Researcher: The binder covers a surface of strands, neighbouring loops and a stretch of helix on a relaxase/mobilization nuclease domain-containing protein from Lentilactobacillus hilgardii.

The target's sequence is: MATTHIKRSTSASRLVNYAEKRAVKQDGLNLDIQYAKSEFKQVRDIYGNPGRTQAYASRIAFSPLEFNPKDPHDQTTVLAVAKEVYAKAYPNQQVALYEHADTDSLHVHAVIGAINLETGQKCTVIGINTVIT

The starting minibinder, 76 residues long, is: MSKEKREIVEDVRMLLMQIVETGGGNYTREIEGLFDFAEKEGVAEELIKFYKKNRSKFSKAMRRAVYRWIARYLSR

Folding the sequences together gives this model.
């Protein structure tokens, strides 16, 4: 399992538009994935504009030695593992998860909303991703 | 270039480097998907320029995928 550095974006919708395309499975944390873009916006509207950053982009790749991209059971397992990782790392953030399986390894794109739902304040979502393997 | 276009360029550059950083395997479909996305957003040329500046960071397989995409793009 390898992760990226988390990077900010001024558009949650742009990140969702990219990640949602070609996704085989998707899920949400503190967010209904069917309405991801509008739910990100609702939180921004409730707590006001948080400046320029709307979301962060993150990616987890899984070993093809452990998980077969073409196996639906492995696809389900990988998304569940990713959901656990982001739930533990960002318990107070909205997270939209999109799994891609059209490469030789399964990977999950995460769009992490910039607003902490507990405080209503923007937080920096950096420094918890470690070196990429 | 407009503020919005600069923000789109920043996002596609970031997404490309995230593919590079997670490494391993054949990412042909992911490369094609990102460059297609960049073209749809009107920033394909900016992503091509960024790729060329950073070419040494890409694997042989990734470079081949980008070359094939550019060749198709220029033939349109």
């Amino acid at each position: 399992m390898a992760t990226t550095h988390i990077k900010r974006s001024t558009s949650a919708s742009r990140l969702v538009n990219y990640a949602e395309k070609r996704a085989v499975k998707q899920d949400g944390l503190n967010l209904d994935i069917q309405y991801a873009k509008s739910e990100f916006k609702q939180v921004r509207d409730i707590y006001g504009n948080p400046g320029r950053t709307q979301a962060y982009a993150s990616r987890i790749a899984f070993s093809p030695l452990e998980f077969n991209p073409k196996d639906p059971h492995d696809q389900t397992t990988v998304l569940a593992v990713a959901k656990e990782v982001y739930a533990k790392a960002y318990p107070n953030q909205q997270v939209a998860l999109y799994e891609h399986a059209d490469t030789d390894s399964l990977h999950v794109h995460a769009v992490i909303g910039a607003i902490n739902l507990e405080t209503g304040q923007k937080c920096t979502v950096i420094g918890i991703n470690t070196v990429i393997t | 270039m407009s503020k919005e276009k600069r923000e789109i360029v920043e996002d596609v550059r970031m997404l490309l480097m995230q593919i590079v950083e997670t490494g391993g395997g054949n990412y042909t479909r992911e490369i094609e998907g990102l460059f297609d996305f960049a073209e749809k957003e009107g920033v394909a040329e900016e992503l091509i320029k960024f790729y060329k500046k950073n070419r040494s960071k890409f694997s042989k397989a990734m470079r081949r995928a980008v070359y094939r995409w550019i060749a198709r793009y220029l033939s349109r």

Modeller: Every structure and binding effect here comes from computation, with nothing measured at the bench. The binder meets that surface with its first two helices and the loop between them.

Researcher: How does Gly24→His, in that loop, affect binding?

Modeller: Favourably: predicted binding improves. Glycine has no lasting contact, whereas histidine grazes the target's Pro64, Asp104 and Ser105. Nearby, binder Tyr27 gains hydrogen bonds to target Arg59 and His107, so the benefit may come from how the loop settles. This design becomes the incumbent, the one the next mutation is built on and compared with.

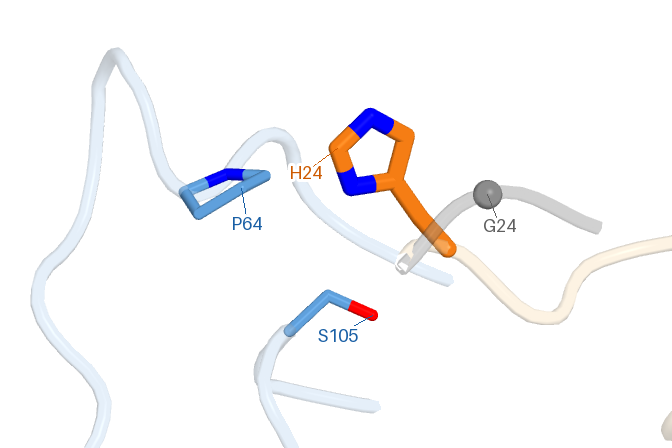
Gly24→His beside target Pro64 and Ser105, with the old residue gray, the new one orange and the target's residues blue. In every panel, a dashed line is a polar contact in that particular model; the text goes by what most predictions agree on, which may be fewer bonds.

Researcher: What does Phe37→Leu do to the bound state?

Modeller: It is predicted to destabilise it. On the second helix, phenylalanine rests against the target's Arg14, Asn17 and Tyr18, while leucine reaches only Tyr18. The smaller side chain probably covers too little of the target's helix, and Phe37 stays.

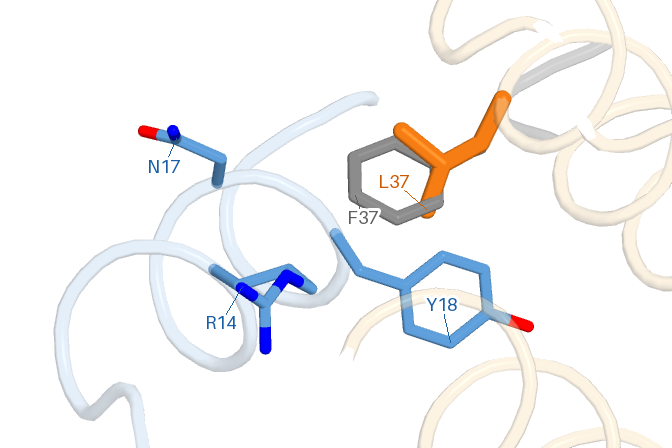
Phe37→Leu with target Arg14, Asn17 and Tyr18.

Researcher: Is the Gln18→Tyr design predicted to bind more strongly?

Modeller: No, more weakly in the model. This first-helix position keeps its hydrogen bonds to the backbone of target His5 and Ala57, but loses the one to Thr4. The ring adds packing against target Ser58 and Arg59, yet binder Glu21 and Tyr27 lose hydrogen bonds, suggesting that its bulk disturbs the neighbours.

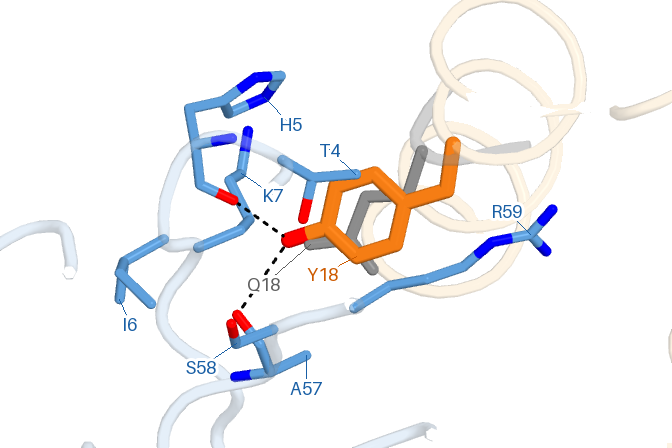
Gln18→Tyr among target Thr4, His5, Ala57, Ser58 and Arg59.

Researcher: Briefly, Asn26→Phe and binding?

Modeller: A large predicted impairment. With asparagine, the binder's loop backbone hydrogen-bonds to target Asp104; phenylalanine merely leans on that residue. Asparagine readily adopts turn conformations, so it may hold the backbone in the shape those bonds need.

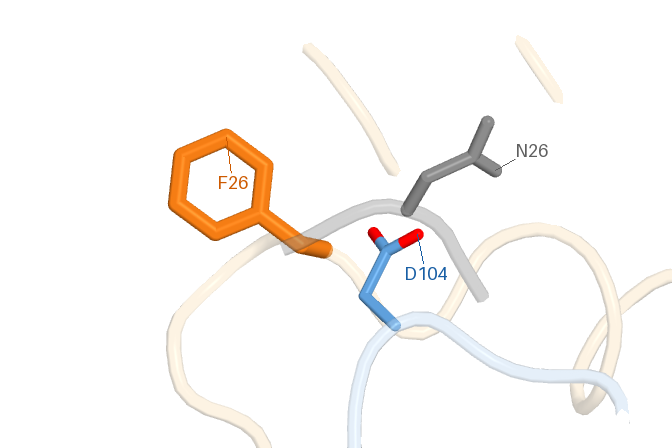
Asn26→Phe next to target Asp104.

Researcher: Is Glu21→Tyr expected to increase affinity?

Modeller: No, a decrease is expected. Glutamate on the first helix hydrogen-bonds to the backbone of target His5, while tyrosine finds no stable partner. The design seems to give up a polar contact for little return.

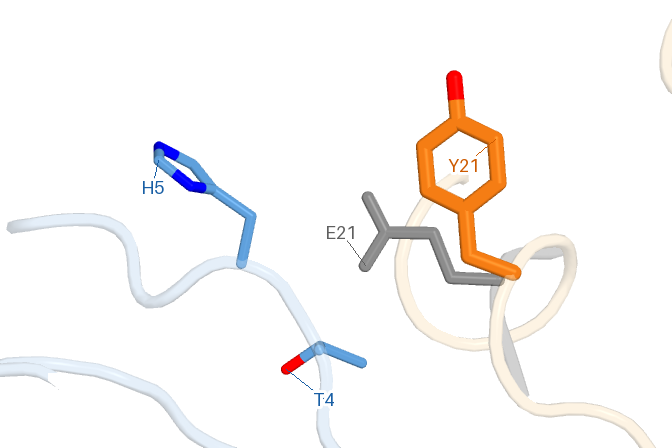
Glu21→Tyr near target Thr4 and His5.

Researcher: What is the prediction for complex formation with Leu34→Met?

Modeller: Essentially unaffected, so the incumbent stands. Both side chains lie against target Tyr18 from the second helix, and either hydrophobic residue appears adequate for covering that ring.

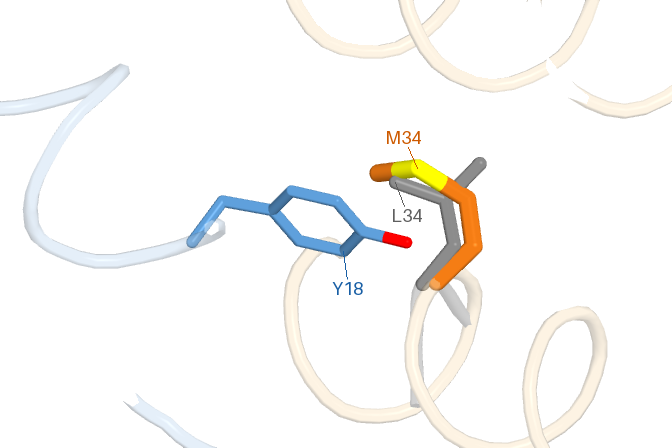
Leu34→Met beside target Tyr18.

Researcher: How would you characterise the effect of Arg29→Gln?

Modeller: Neutral: predicted binding is about the same. Either residue on the second helix sits against target Asp102, which suggests that a positive charge adds little here despite the acidic neighbour.

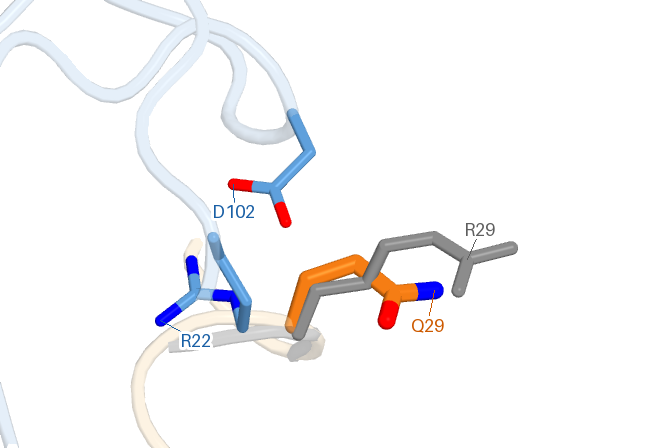
Arg29→Gln with target Arg22 and Asp102.

Researcher: And the impact of Arg29→Pro on the bound state?

Modeller: Its modelled stability hardly changes. Proline preserves the contact with target Asp102 and adds Thr103. It is often tolerated near the start of a helix, which may apply here. The incumbent keeps Arg29.

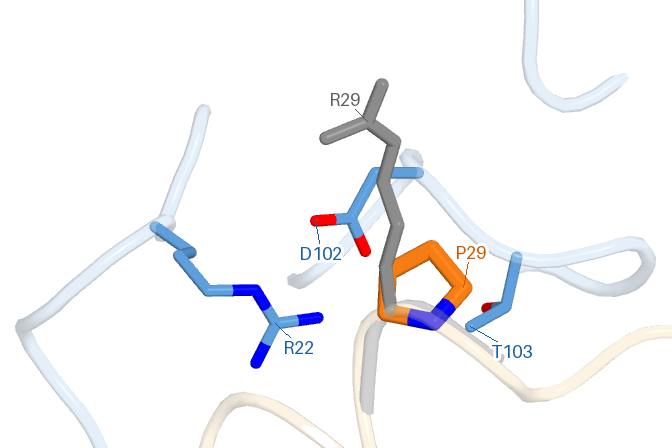
Arg29→Pro with target Arg22, Asp102 and Thr103.

Researcher: Does Glu30→Tyr give stronger predicted binding?

Modeller: No, it is predicted to be far weaker. From the second helix, glutamate hydrogen-bonds to the target's Tyr18, His100, His107 and His109 and forms a salt bridge with Arg22. Tyrosine retains only the His107 bond, while pressing against that residue and Thr103. A bulky neutral ring apparently cannot replace a compact carboxylate that serves several polar partners at once.

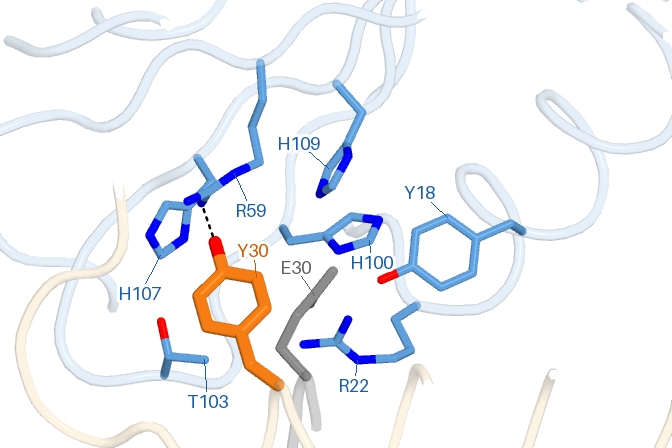
Glu30→Tyr among target Tyr18, Arg22, His100, Thr103, His107 and His109.

Researcher: In short, what does Tyr27→Pro do to binding?

Modeller: Impairs it, by prediction. This loop tyrosine hydrogen-bonds to target Arg59, Ser105 and His107 and rests on Thr103. Proline has no polar side-chain group and makes no persistent contact, which probably accounts for the loss. Binder Asn26 also loses its bond to the backbone of target Asp104.

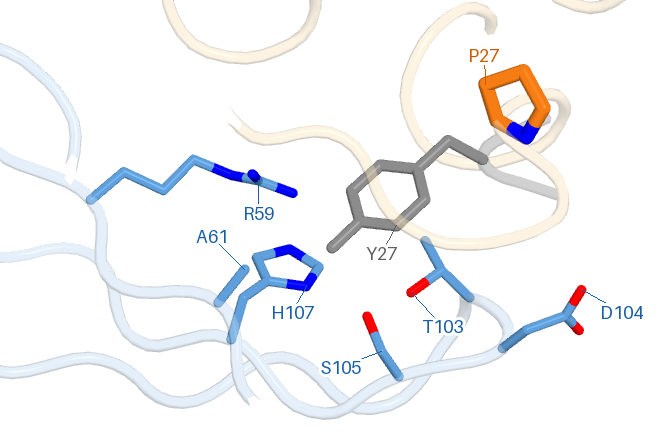
Tyr27→Pro with target Arg59, Thr103, Ser105 and His107.

Researcher: Should we expect higher affinity from Lys3→Tyr?

Modeller: No real change is expected. Lysine on the first helix sits near the similarly charged target Arg52, whereas tyrosine hydrogen-bonds to it and lies against it. That looks more comfortable, so the contacts don't explain the flat result. Lys3 stays.

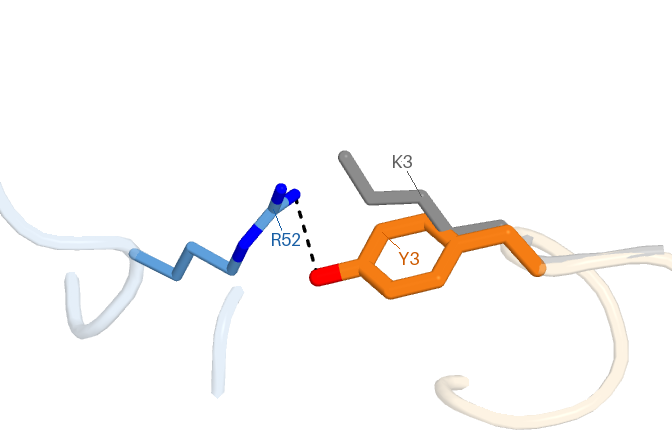
Lys3→Tyr beside target Arg52.

Researcher: What outcome is predicted for complex formation with Tyr27→Gln?

Modeller: Formation is predicted to be favoured. Glutamine keeps the hydrogen bond to target Arg59 and the packing against Thr103, but gives up the bonds to Ser105 and His107. Meanwhile binder Glu30 gains a salt bridge to target Arg59, and binder His24 settles against target Ser105. The slimmer side chain may let its neighbours fit better, though that bridge also appears in designs that fare worse. This is the new incumbent, carrying His24 and Gln27.

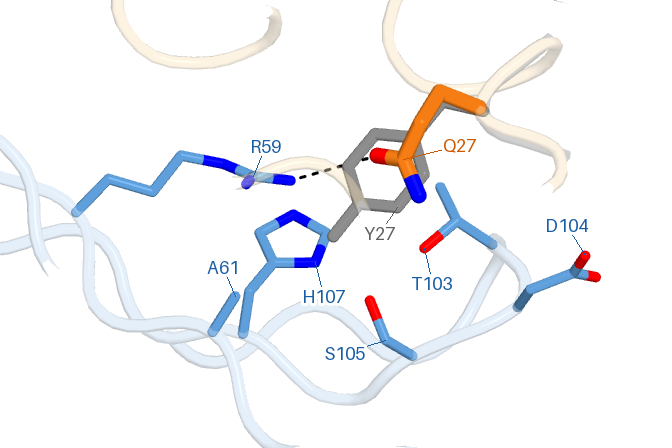
Tyr27→Gln with target Arg59, Thr103, Ser105 and His107.

Researcher: What effect does Ile8→Ala have on binding?

Modeller: A neutral one in the predictions. Alanine on the first helix still touches target Arg14, as isoleucine does, and binder Glu41 gains a salt bridge to that arginine. The larger side chain seems dispensable, but the incumbent is unchanged.

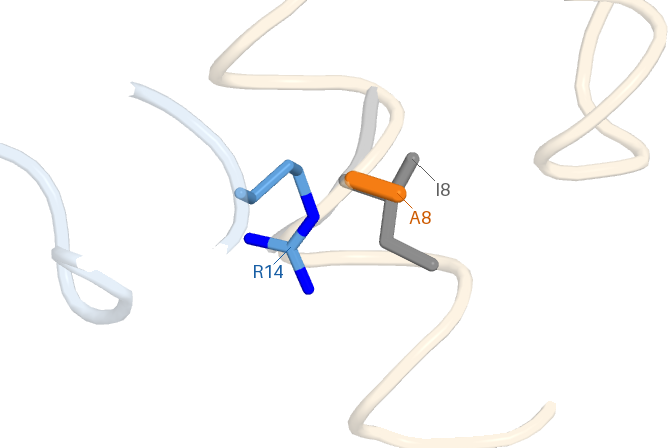
Ile8→Ala next to target Arg14.

Researcher: How does the bound state respond to Glu30→Trp?

Modeller: It is predicted to be greatly destabilised. In the incumbent, glutamate bonds to target Tyr18, His107 and His109 and pairs with Arg59. With tryptophan the binder cannot be placed reliably, so there are no new contacts to interpret. As with tyrosine, a large uncharged ring probably suits this polar site poorly.

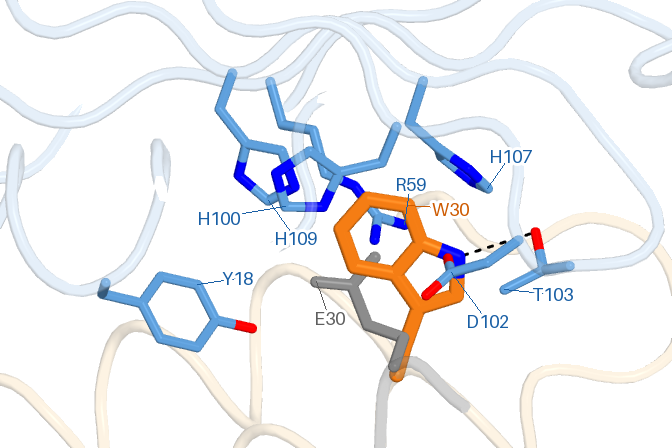
Glu30→Trp with target Tyr18, Arg59, His107 and His109.

Researcher: Is Gln27→Arg predicted to tighten binding?

Modeller: No, computed binding is much weaker. Glutamine's hydrogen bond to target Arg59 and packing against Thr103 give way to glancing contacts, and binder Asn26 loses its bond to the backbone of target Asp104. A long, positive side chain may be repelled by Arg59 and unsettle the loop.

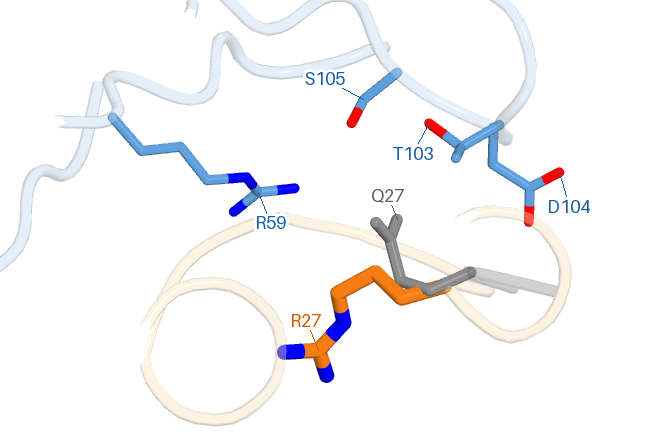
Gln27→Arg near target Arg59, Thr103, Asp104 and Ser105.

Researcher: Briefly, Gln27→Ser?

Modeller: It impairs predicted binding. Serine holds on to neither target Arg59 nor Thr103, probably because it is too short. Polarity alone seems insufficient, and Gln27 stays.

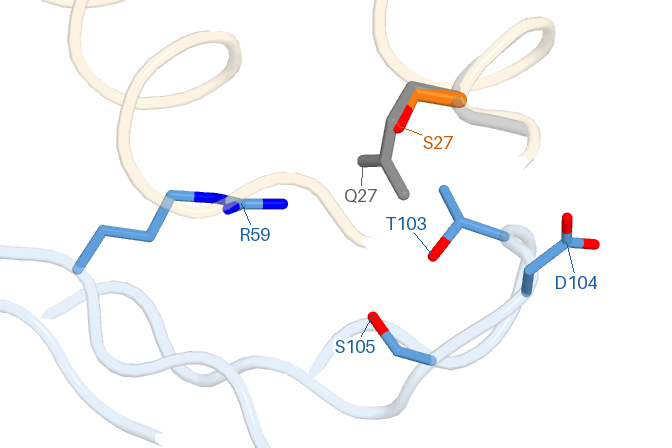
Gln27→Ser near target Arg59, Thr103, Asp104 and Ser105.

Researcher: Is Phe37→Tyr expected to raise affinity?

Modeller: No, it is expected to fall. Tyrosine adds a hydrogen bond to the backbone of target Arg14 and stays against Tyr18, but loses phenylalanine's packing with Arg14 and Asn17. Leucine loses the same packing, so broad coverage of this helix appears to matter more than an extra bond.

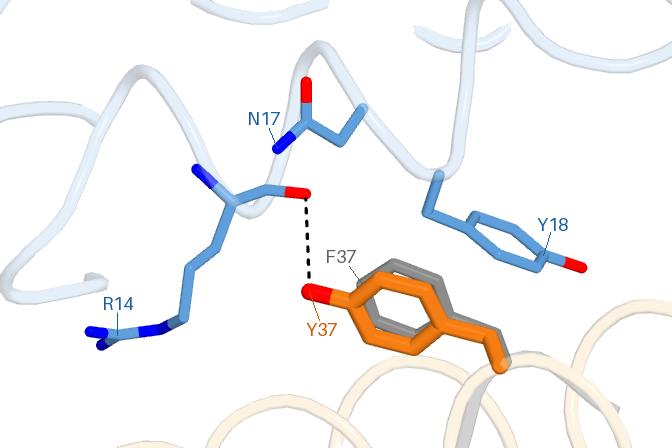
Phe37→Tyr with target Arg14, Asn17 and Tyr18.

Researcher: How should Ile19→Asp affect complex formation?

Modeller: It is predicted to leave it much the same. Isoleucine on the first helix only brushes target Tyr18 and Arg59. Aspartate forms a salt bridge with Arg59, but binder Gln27 loses its hydrogen bond to that arginine, and binder Glu30 its bond to target Tyr18. Gain and losses may cancel, and Ile19 stays.

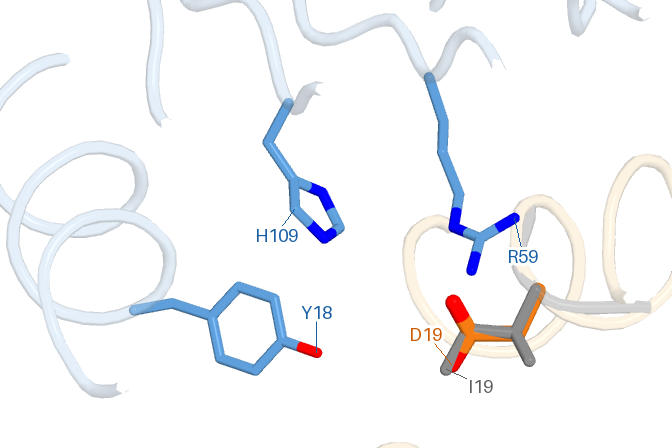
Ile19→Asp with target Tyr18, Arg59 and His109.

Researcher: How would you describe the effect of Asp11→Trp?

Modeller: Very unfavourable: predicted binding suffers badly. Aspartate on the first helix hydrogen-bonds to target Ser9 and forms a salt bridge with Arg14. Tryptophan instead lies against the target's Lys7, Leu15, Tyr18 and Ala57, while binder Met14 and Gln18 lose contacts with Ala57. The ring probably crowds those neighbours as well as removing a charge pair.

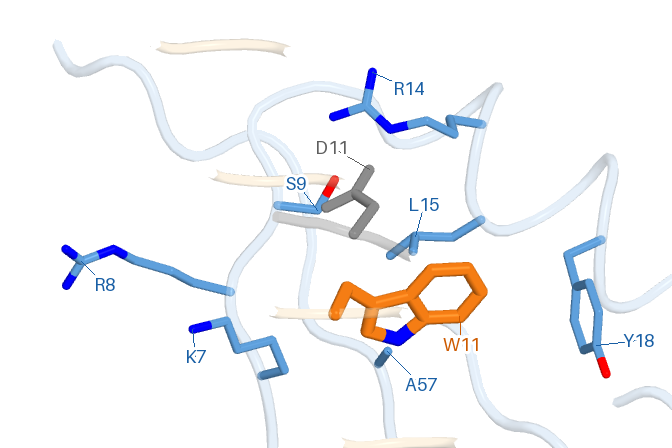
Asp11→Trp among target Lys7, Ser9, Arg14, Leu15, Tyr18 and Ala57.

Researcher: Which design is best overall?

Modeller: Gly24→His + Tyr27→Gln, which is predicted to bind far better than the starting design and has a confidently modelled interface.

Its sequence is: MSKEKREIVEDVRMLLMQIVETGHGNQTREIEGLFDFAEKEGVAEELIKFYKKNRSKFSKAMRRAVYRWIARYLSR

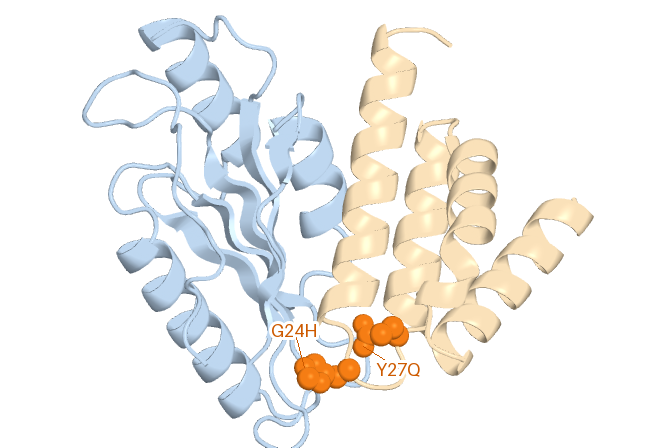
The final complex, with the target pale blue, the binder pale orange and the side chains from Gly24→His + Tyr27→Gln as orange spheres.

Researcher: What does this target want from a binder?

Modeller: The predictions favour compact acidic side chains at binder positions 11 and 30: aspartate facing target Ser9 and Arg14, and glutamate facing target Tyr18, Arg59, His107 and His109. They prefer phenylalanine at 37 to span the target's helix, and the polar Gln18 and Glu21 over tyrosines near target Thr4.

In the binder's loop, they favour histidine over glycine at 24, asparagine at 26 with its backbone bonded to target Asp104, and glutamine at 27, which is neutral, slim and long enough to reach target Arg59. Binder positions 3, 8, 19, 29 and 34 tolerate the mutations tried, without clear gain.

The predictions argue against large aromatics at 11, 26 and 30, against arginine, serine or proline at 27, and against trading the broad packing at 37 for a smaller side chain or an added hydroxyl.